# A minibinder on the helical face of a Christensenella MIF-related protein

The binder covered a helical surface of its target, a phenylpyruvate tautomerase MIF-related protein from Christensenella. Glycine and alanines formed the middle of this patch, with larger hydrophobic and charged side chains around them.

Target sequence: MPYININTNKQLAPEKKQELQAKLGDLISILPGKTAEQTLIKISDGCDMYRRGFDGPLCMIEIYLYQMQAFQNKAELSGAIVALLEKDYGVPASNLYIKFEEMPIWVSNGALK

Starting binder, 84 residues: SDILEVPTKEEYEAIIKQIEEQIKKEENPEMKKLLKRLKKVVKKLYKKGKLKYYLLKTVVMYIENGATPEQLEGLIEKFKEKLQ

Backbone model:
């Protein structure tokens, strides 16, 4: 079960949040064995975020995965996320951070994985 | 957004030029060979209508951030799989 935690200082209208979660959910299938239906997505907008020397929208995306994914699969997903945030949300690539955390143990649907 | 669509001809030509510039700069013969292979597979994807726009961002990540030979080889193999 992937968990995607999105934090941005940008203010997002509710419909933009719905579009973002839907598109991110569809993109997770770039990772073999992952589906939108398995994915929990959290969006925090209007956050107090600071990076000296960088103007405009900032965004941090944390992607938590059960077990390891191949480097090239994560790189492809990251390219898709960069493209999405640049084109549809005005977040420059320089202002977007993507972090992967790969965990050996996960609980979902009340079951240990 | 059209990130899943084929890039414009201009966007495609720009990424090819960027790879070519990286090839010219590259002093490591192994990396230079791998960059030439990357260029070939990107061209094949484009000609077959299988080069999605967002893959350009992935390519940029590899060539601008100093990918290792192993990482670049992995990307090439992943792109070859998309041709099948």
């Amino acid at each position: 079960m992937p968990y995607i935690n999105i934090n941005t200082n940008k203010q997002l209208a509710p419909e933009k949040k719905q579009e973002l979660q839907a598109k991110l959910g569809d993109l997770i299938s770039i990772l073999p064995g992952k589906t939108a239906e398995q994915t929990l997505i959290k969006i925090s907008d209007g956050c107090d975020m600071y990076r000296r020397g960088f103007d405009g929208p900032l965004c941090m995306i944390e992607i938590y995965l059960y077990q390891m994914q191949a480097f090239q699969n994560k790189a492809e997903l990251s390219g898709a996320i960069v493209a999405l945030l640049e084109k549809d949300y005005g977040v420059p690539a320089s202002n977007l951070y993507i972090k992967f955390e790969e965990m050996p143990i996960w609980v979902s649907n009340g079951a240990l994985k | 957004s059209d990130i899943l669509e084929v890039p414009t001809k201009e966007e495609y030509e720009a990424i090819i030029k960027q790879i070519e510039e990286q090839i010219k700069k590259e002093e490591n013969p192994e990396m230079k060979k791998l960059l030439k292979r990357l260029k070939k597979v990107v061209k094949k994807l484009y000609k077959k209508g299988k080069l999605k726009y967002y893959l350009l961002k992935t390519v940029v990540m590899y060539i601008e951030n100093g990918a290792t030979p192993e990482q670049l080889e992995g990307l090439i193999e992943k792109f070859k799989e998309k041709l099948q």

The binder's third helix lay across target A75, G79, A80 and A83. Its N-terminal loop reached target L27 and D88, while its fourth helix met target F71, Q72 and E76. All structures and changes in binding described here were computed, not measured. Each step added mutations to the parent sequence, the best design up to that point.

## The fourth helix and the central face

The first step made K78→L and E81→Q. Binder K78 had touched target Q72, hydrogen-bonded to N73 and formed a salt bridge with E76; binder E81 had no lasting contact. As a result of the pair, predicted affinity increased, and both entered the parent sequence. L78 gave up the polar bonds but still rested against target Q72 and E76. Leucine may have been cheaper to bury than lysine, although neither mutation was tested alone.

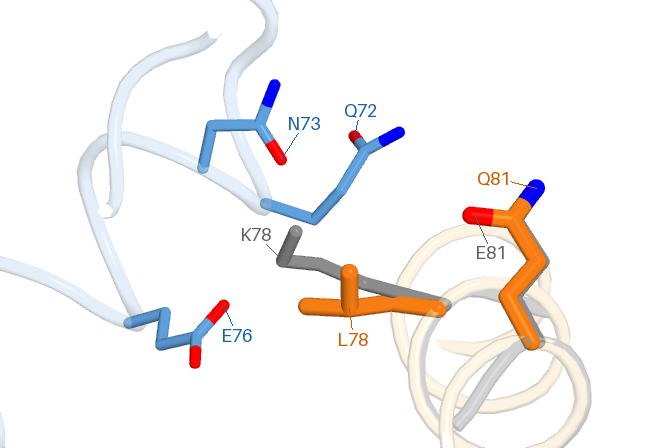
K78→L and E81→Q with target Q72, N73 and E76; old side chains are gray, new ones orange and target residues blue. The close-ups each come from a single predicted structure, whose polar contacts are dashed; the text goes by what most predictions agree on, which may be fewer bonds.

Next came Y54→W, K57→Y, T58→E and G74→H. Binder Y54 had hydrogen-bonded to target E76, K57 had paired with target E86, T58 had bonded to the backbone of target A75, and G74 had grazed target Q72. The prediction: a far worse binder. No reliable complex emerged, perhaps partly because E58 brought negative charge toward target E76.

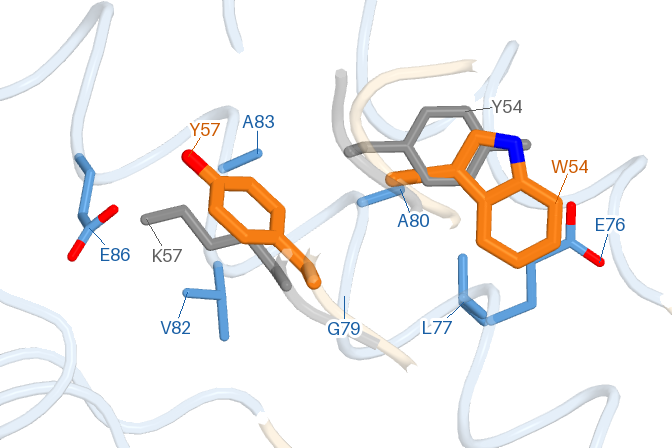
K57→Y and Y54→W, overlaid on the earlier pose, with target E76, G79 and E86.

I3→W, Y53→Q, Y54→L and M61→Q altered much of the nonpolar surface. Binder I3 had touched target L27 and L84, Y53 target A83 and K87, Y54 target I30 and A80, and M61 target S78 and V82. In the model, the set seemed to hurt binding badly. The binder could not be placed with confidence, suggesting a loss of complementary shape.

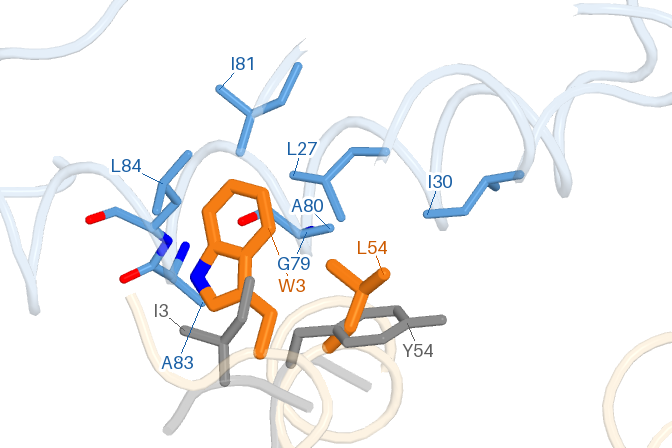
Y54→L and I3→W, overlaid on the earlier pose, with target L27, I30 and A80.

Another step combined Y53→F, Y62→L, L75→R and L78→S. The tyrosines had lain against target K87 and F71 respectively, and both leucines near target Q72, L75 only marginally. What these mutations did to predicted binding was weaken it greatly. The pose became uncertain; the smaller residues at binder positions 62 and 78 may have covered too little surface.

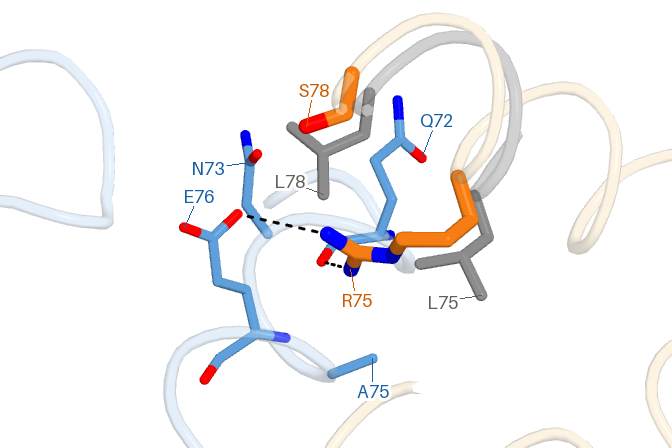
L75→R and L78→S with target Q72, N73 and E76.

L4→I, Y54→I, Q71→H and L78→S replaced residues lying, in order, beside target L27, I30, F71 and Q72. With these made, binding was likely to be much poorer. No dependable arrangement was found. Isoleucine could not have reproduced the hydrogen bond from binder Y54 to target E76, one possible cause among several.

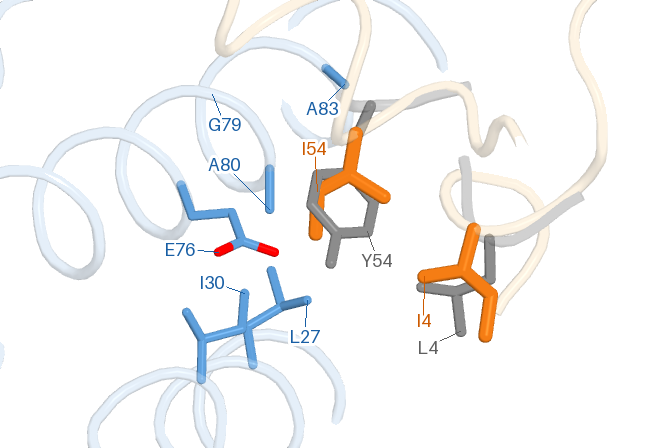
Y54→I and L4→I with target L27, I30 and E76.

## The third helix and its flanks

K57→Y was then paired with E73→K. Binder K57 had lain along target G79, V82 and A83 while bridging to E86; binder E73 had no stable partner. The predicted effect on binding: probable impairment, and a large one. Y57 hydrogen-bonded to target E86 but left G79, while binder S1 lost target D88 and binder Y53 lost target A83. These scattered losses suggested a shifted pose, attributable to neither mutation alone.

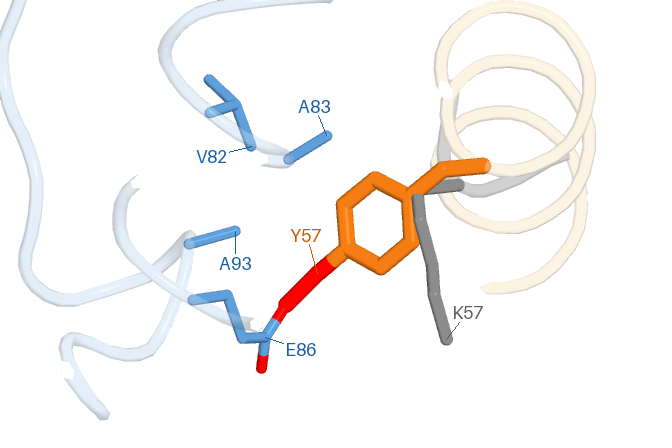
K57→Y with target V82, A83 and E86, the old binder overlaid on the new pose.

E27→K, K57→D, M61→L and E73→K followed. Of the old residues, only K57 and M61 had steadily engaged the target, both at G79 and V82. As a result of these mutations, computed affinity fell steeply. No convincing pose remained, plausibly in part because aspartate would repel target E86.

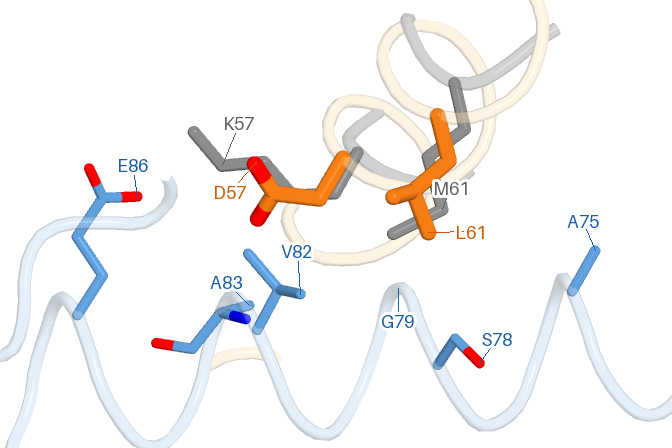
K57→D and M61→L with target G79, V82 and E86.

Y53→V and Y62→W changed one tyrosine that had touched target A83 and K87 and another that had touched target F71 and A75. The modelled result: a much worse binder. W62 kept its partners, but V53 held none, and binder Y54 and M61 lost target G79. The bond from binder S1 to target D88 also disappeared, so the binder may have been seated differently.

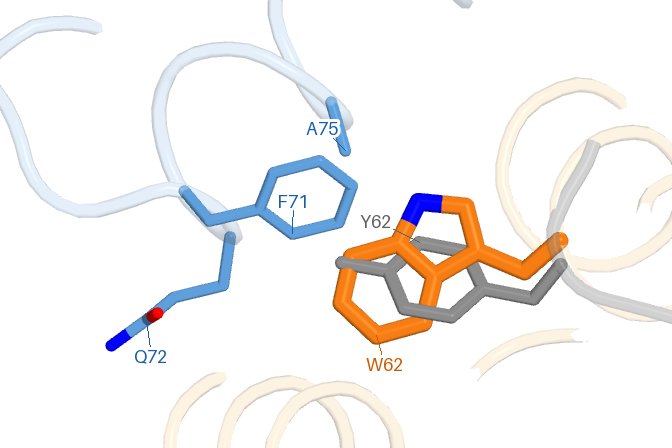
Y62→W with target F71, Q72 and A75.

The next mutations were D2→Q, L4→F, Y54→I and L78→I. Binder D2 and L4 had only brushed target K87 and L27, whereas binder Y54 and L78 had both met target E76. The combination appeared to damage predicted binding severely. The complex was left undefined, as after the other Y54 replacements, hinting that tyrosine suited the flat surface at target G79 and A80.

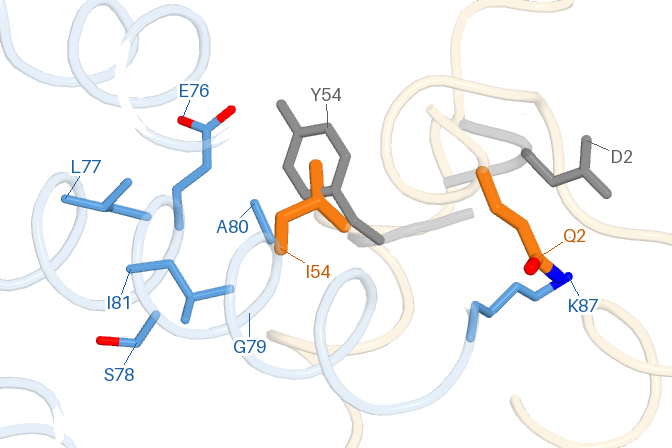
Y54→I and D2→Q, overlaid on the earlier pose, with target E76, G79 and K87.

## The N-terminal loop and the charged rim

S1→Y, Y53→R, K57→E and K82→E replaced the respective partners of target D88, K87, E86 and E76. Their computed effect on binding was to weaken it sharply. No trustworthy pose resulted, probably because both salt bridges had been exchanged for pairs of acids and an arginine placed near target K87.

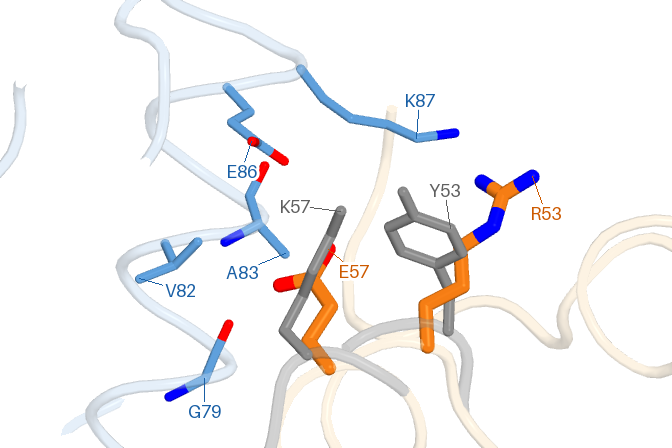
K57→E and Y53→R, overlaid on the earlier pose, with target E86 and K87.

Before S1→R and L55→H, binder S1 had hydrogen-bonded to target D88 and binder L55 had leaned on target E76. With both made, binding was expected to be poorer. H55 gained a hydrogen bond to target E76, but R1 lost target D88 and merely skimmed K87. The new bond apparently did not compensate.

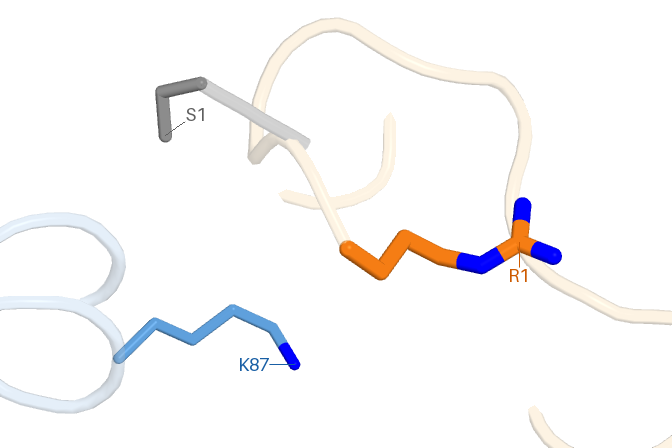
S1→R with target K87, the old binder overlaid on the new pose.

K57→A and T58→V changed the residues bonded to target E86 and the backbone of target A75. The forecast for this pair: probable severe impairment. A57 reached only target G79, V58 only target E76, and binder M61 slipped off target G79 and V82. Valine resembles threonine in shape but lacks its hydroxyl, so lost polar anchoring may have compounded the lost reach of lysine.

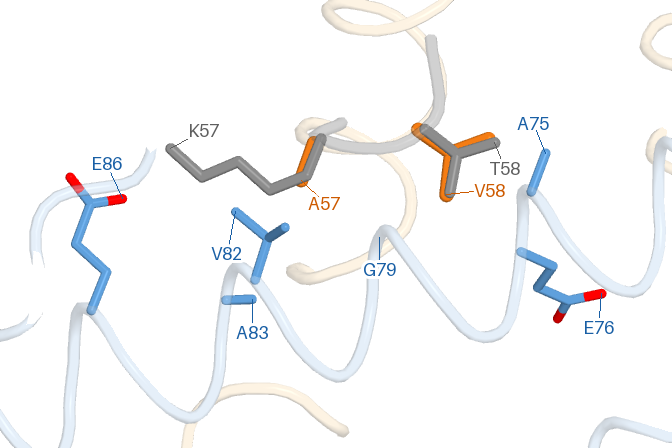
T58→V and K57→A with target A75, E76 and E86.

S1→N came next with I3→L. Binder S1 had bonded to target D88, and I3 had nestled among target L27, A80, A83 and L84. Predicted affinity decreased greatly as a result. N1 made only glancing contacts, and L3 retained just target A80 and A83, although binder D2 gained target K87. Isoleucine's branching may have fitted this patch better.

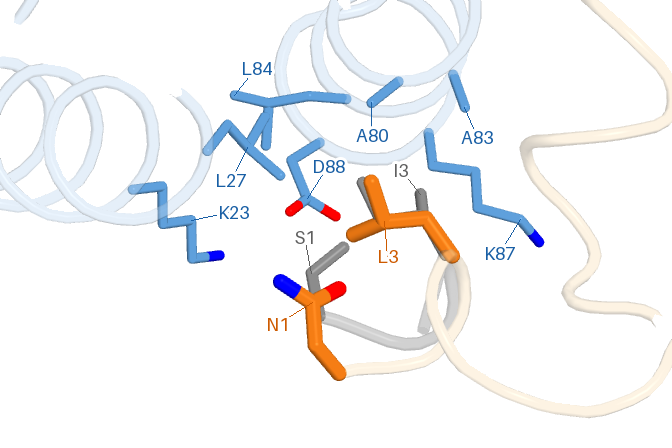
I3→L and S1→N with target L27, L84 and D88.

S1→N and K57→M exchanged the polar partners of target D88 and E86. The computed verdict: a far worse binder. N1 scarcely reached target K87, while M57 kept target G79 and A83 but lost V82 and E86. A long side chain without a polar tip may have been insufficient here.

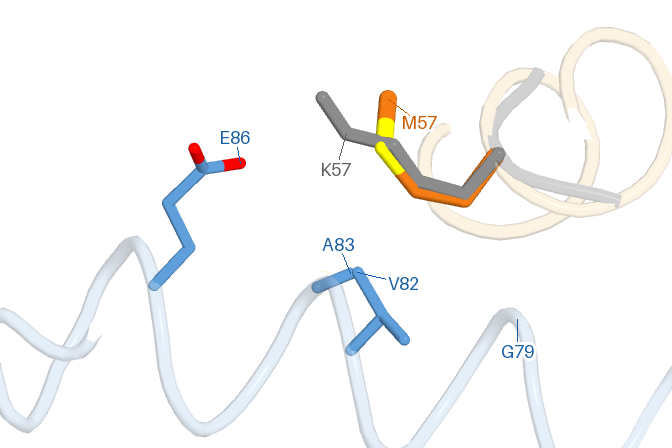
K57→M with target G79, V82, A83 and E86.

## The periphery and the end of the third helix

D2→S, K24→A, E73→K and G74→E involved outlying residues: D2 had grazed target K87, G74 had grazed target Q72, and the others had no persistent contact. The set seemed to matter little for predicted binding and was not carried forward. E74 settled against target Q72, but extra contact at this edge apparently brought no net benefit.

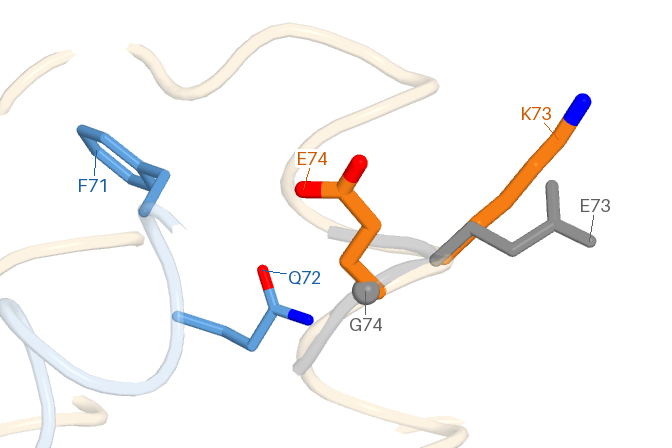
G74→E and E73→K with target F71 and Q72.

S1→N was also combined with V60→R; the serine had bonded to target D88, and the valine had no regular partner. What the pair did to modelled binding was weaken it. Neither new residue held a target contact, leaving the lost bond to target D88 as a plausible cause.

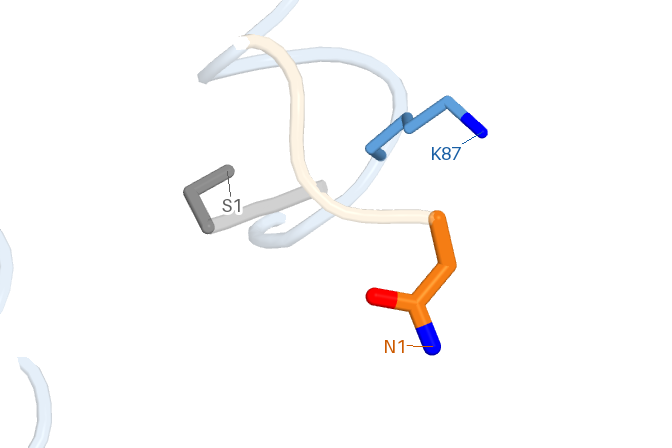
S1→N with target K87, the old binder overlaid on the new pose.

K57→E and M61→L replaced the lysine paired with target E86 and the methionine spanning target S78, G79 and V82. With these in place, binding was likely to be far poorer. E57 kept its packing but set like charge beside target E86, L61 touched only target S78, and binder S1 lost its hydrogen bond. Repulsion and shorter reach may both have contributed.

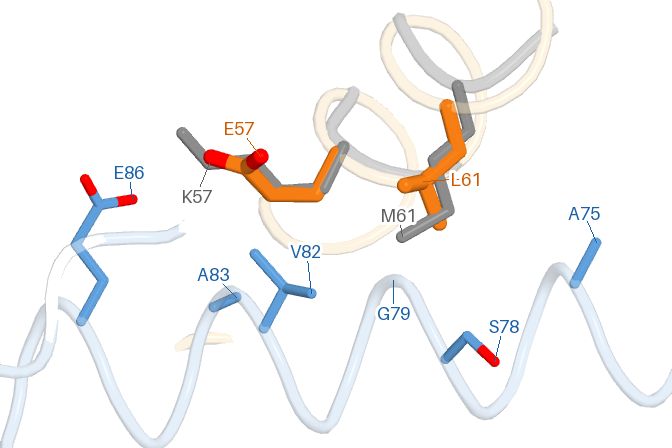
K57→E and M61→L with target S78, V82 and E86.

M61→D and Q71→Y changed that same methionine and the glutamine resting on target F71. The outlook for binding: probable heavy impairment. The model gave no settled placement, possibly because a short, charged aspartate was ill suited to cover target V82.

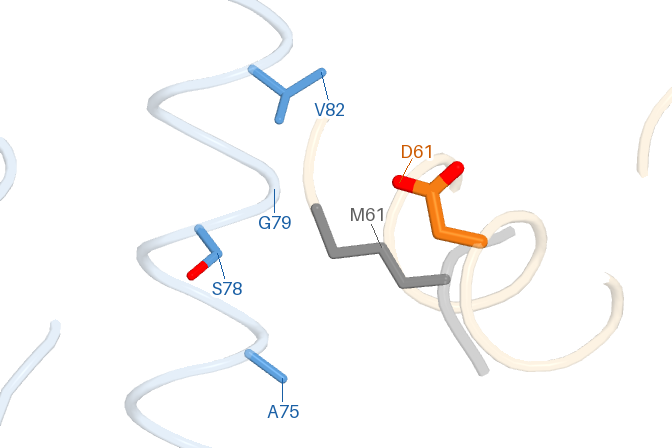
M61→D, overlaid on the earlier pose, with target S78, G79 and V82.

V6→P, K57→Y, N65→G and A67→V altered the lysine bridging to target E86 and loop residues with no consistent target contact. As a result, predicted affinity increased, and all four joined the parent sequence. Y57 covered target G79, V82 and A83 and hydrogen-bonded to E86. V67 newly met target F71, while binder Y53 lost target A83. P6 and G65 stayed off the target but may have reshaped their loops. Since K57→Y had fared badly alongside E73→K, its value seemed to depend on context, and no single mutation could be credited.

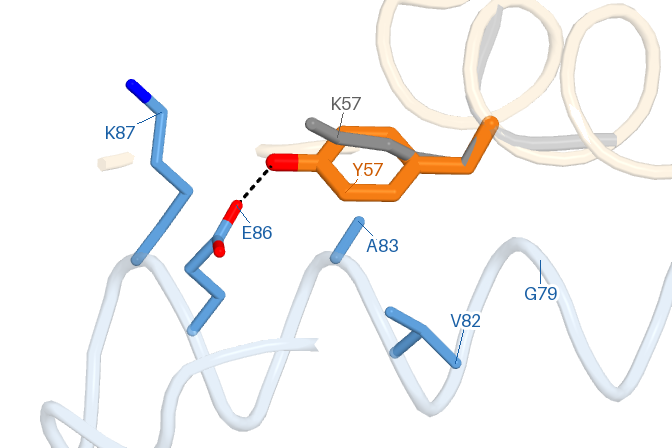
K57→Y with target G79, V82, A83 and E86.

## The interface as a whole

The best design carried V6→P, K57→Y, N65→G, A67→V, K78→L and E81→Q. It had a confidently modelled interface and was predicted to bind far better than the starting binder.

Final sequence: SDILEPPTKEEYEAIIKQIEEQIKKEENPEMKKLLKRLKKVVKKLYKKGKLKYYLLYTVVMYIEGGVTPEQLEGLIELFKQKLQ

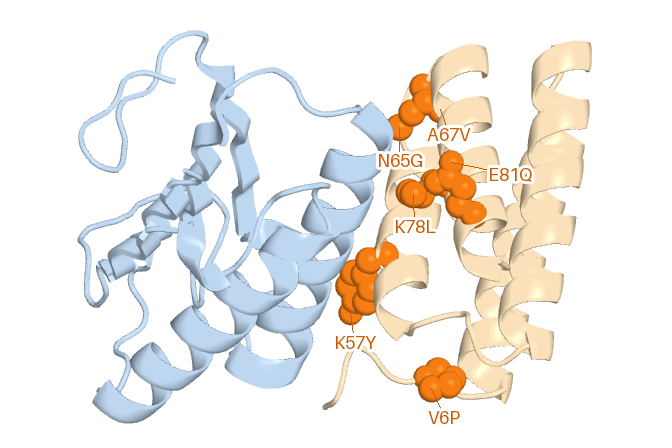
The final complex, with the target pale blue, the binder pale orange and side chains differing from the start as orange spheres.

The predictions favored broad side chains over the target's glycine and alanines, secured by polar bonds. On the binder, this meant Y54 bonding to target E76, the T58 hydroxyl at target A75, a long nonpolar M61, and a residue at position 57 that could both pack and bond to target E86: lysine or, in a suitable background, tyrosine. Around this core they favored S1 at target D88, branched I3 near target L27, aromatic Y53 and Y62, and K82 opposite target E76. Nonpolar V67 and L78 each accompanied a predicted gain.

They disfavored designs with acids at binder positions 57, 58, 61 or 82, shortened central side chains, or replacements of S1 or Y54. Because mutations always came in groups, each of these preferences remained an inference.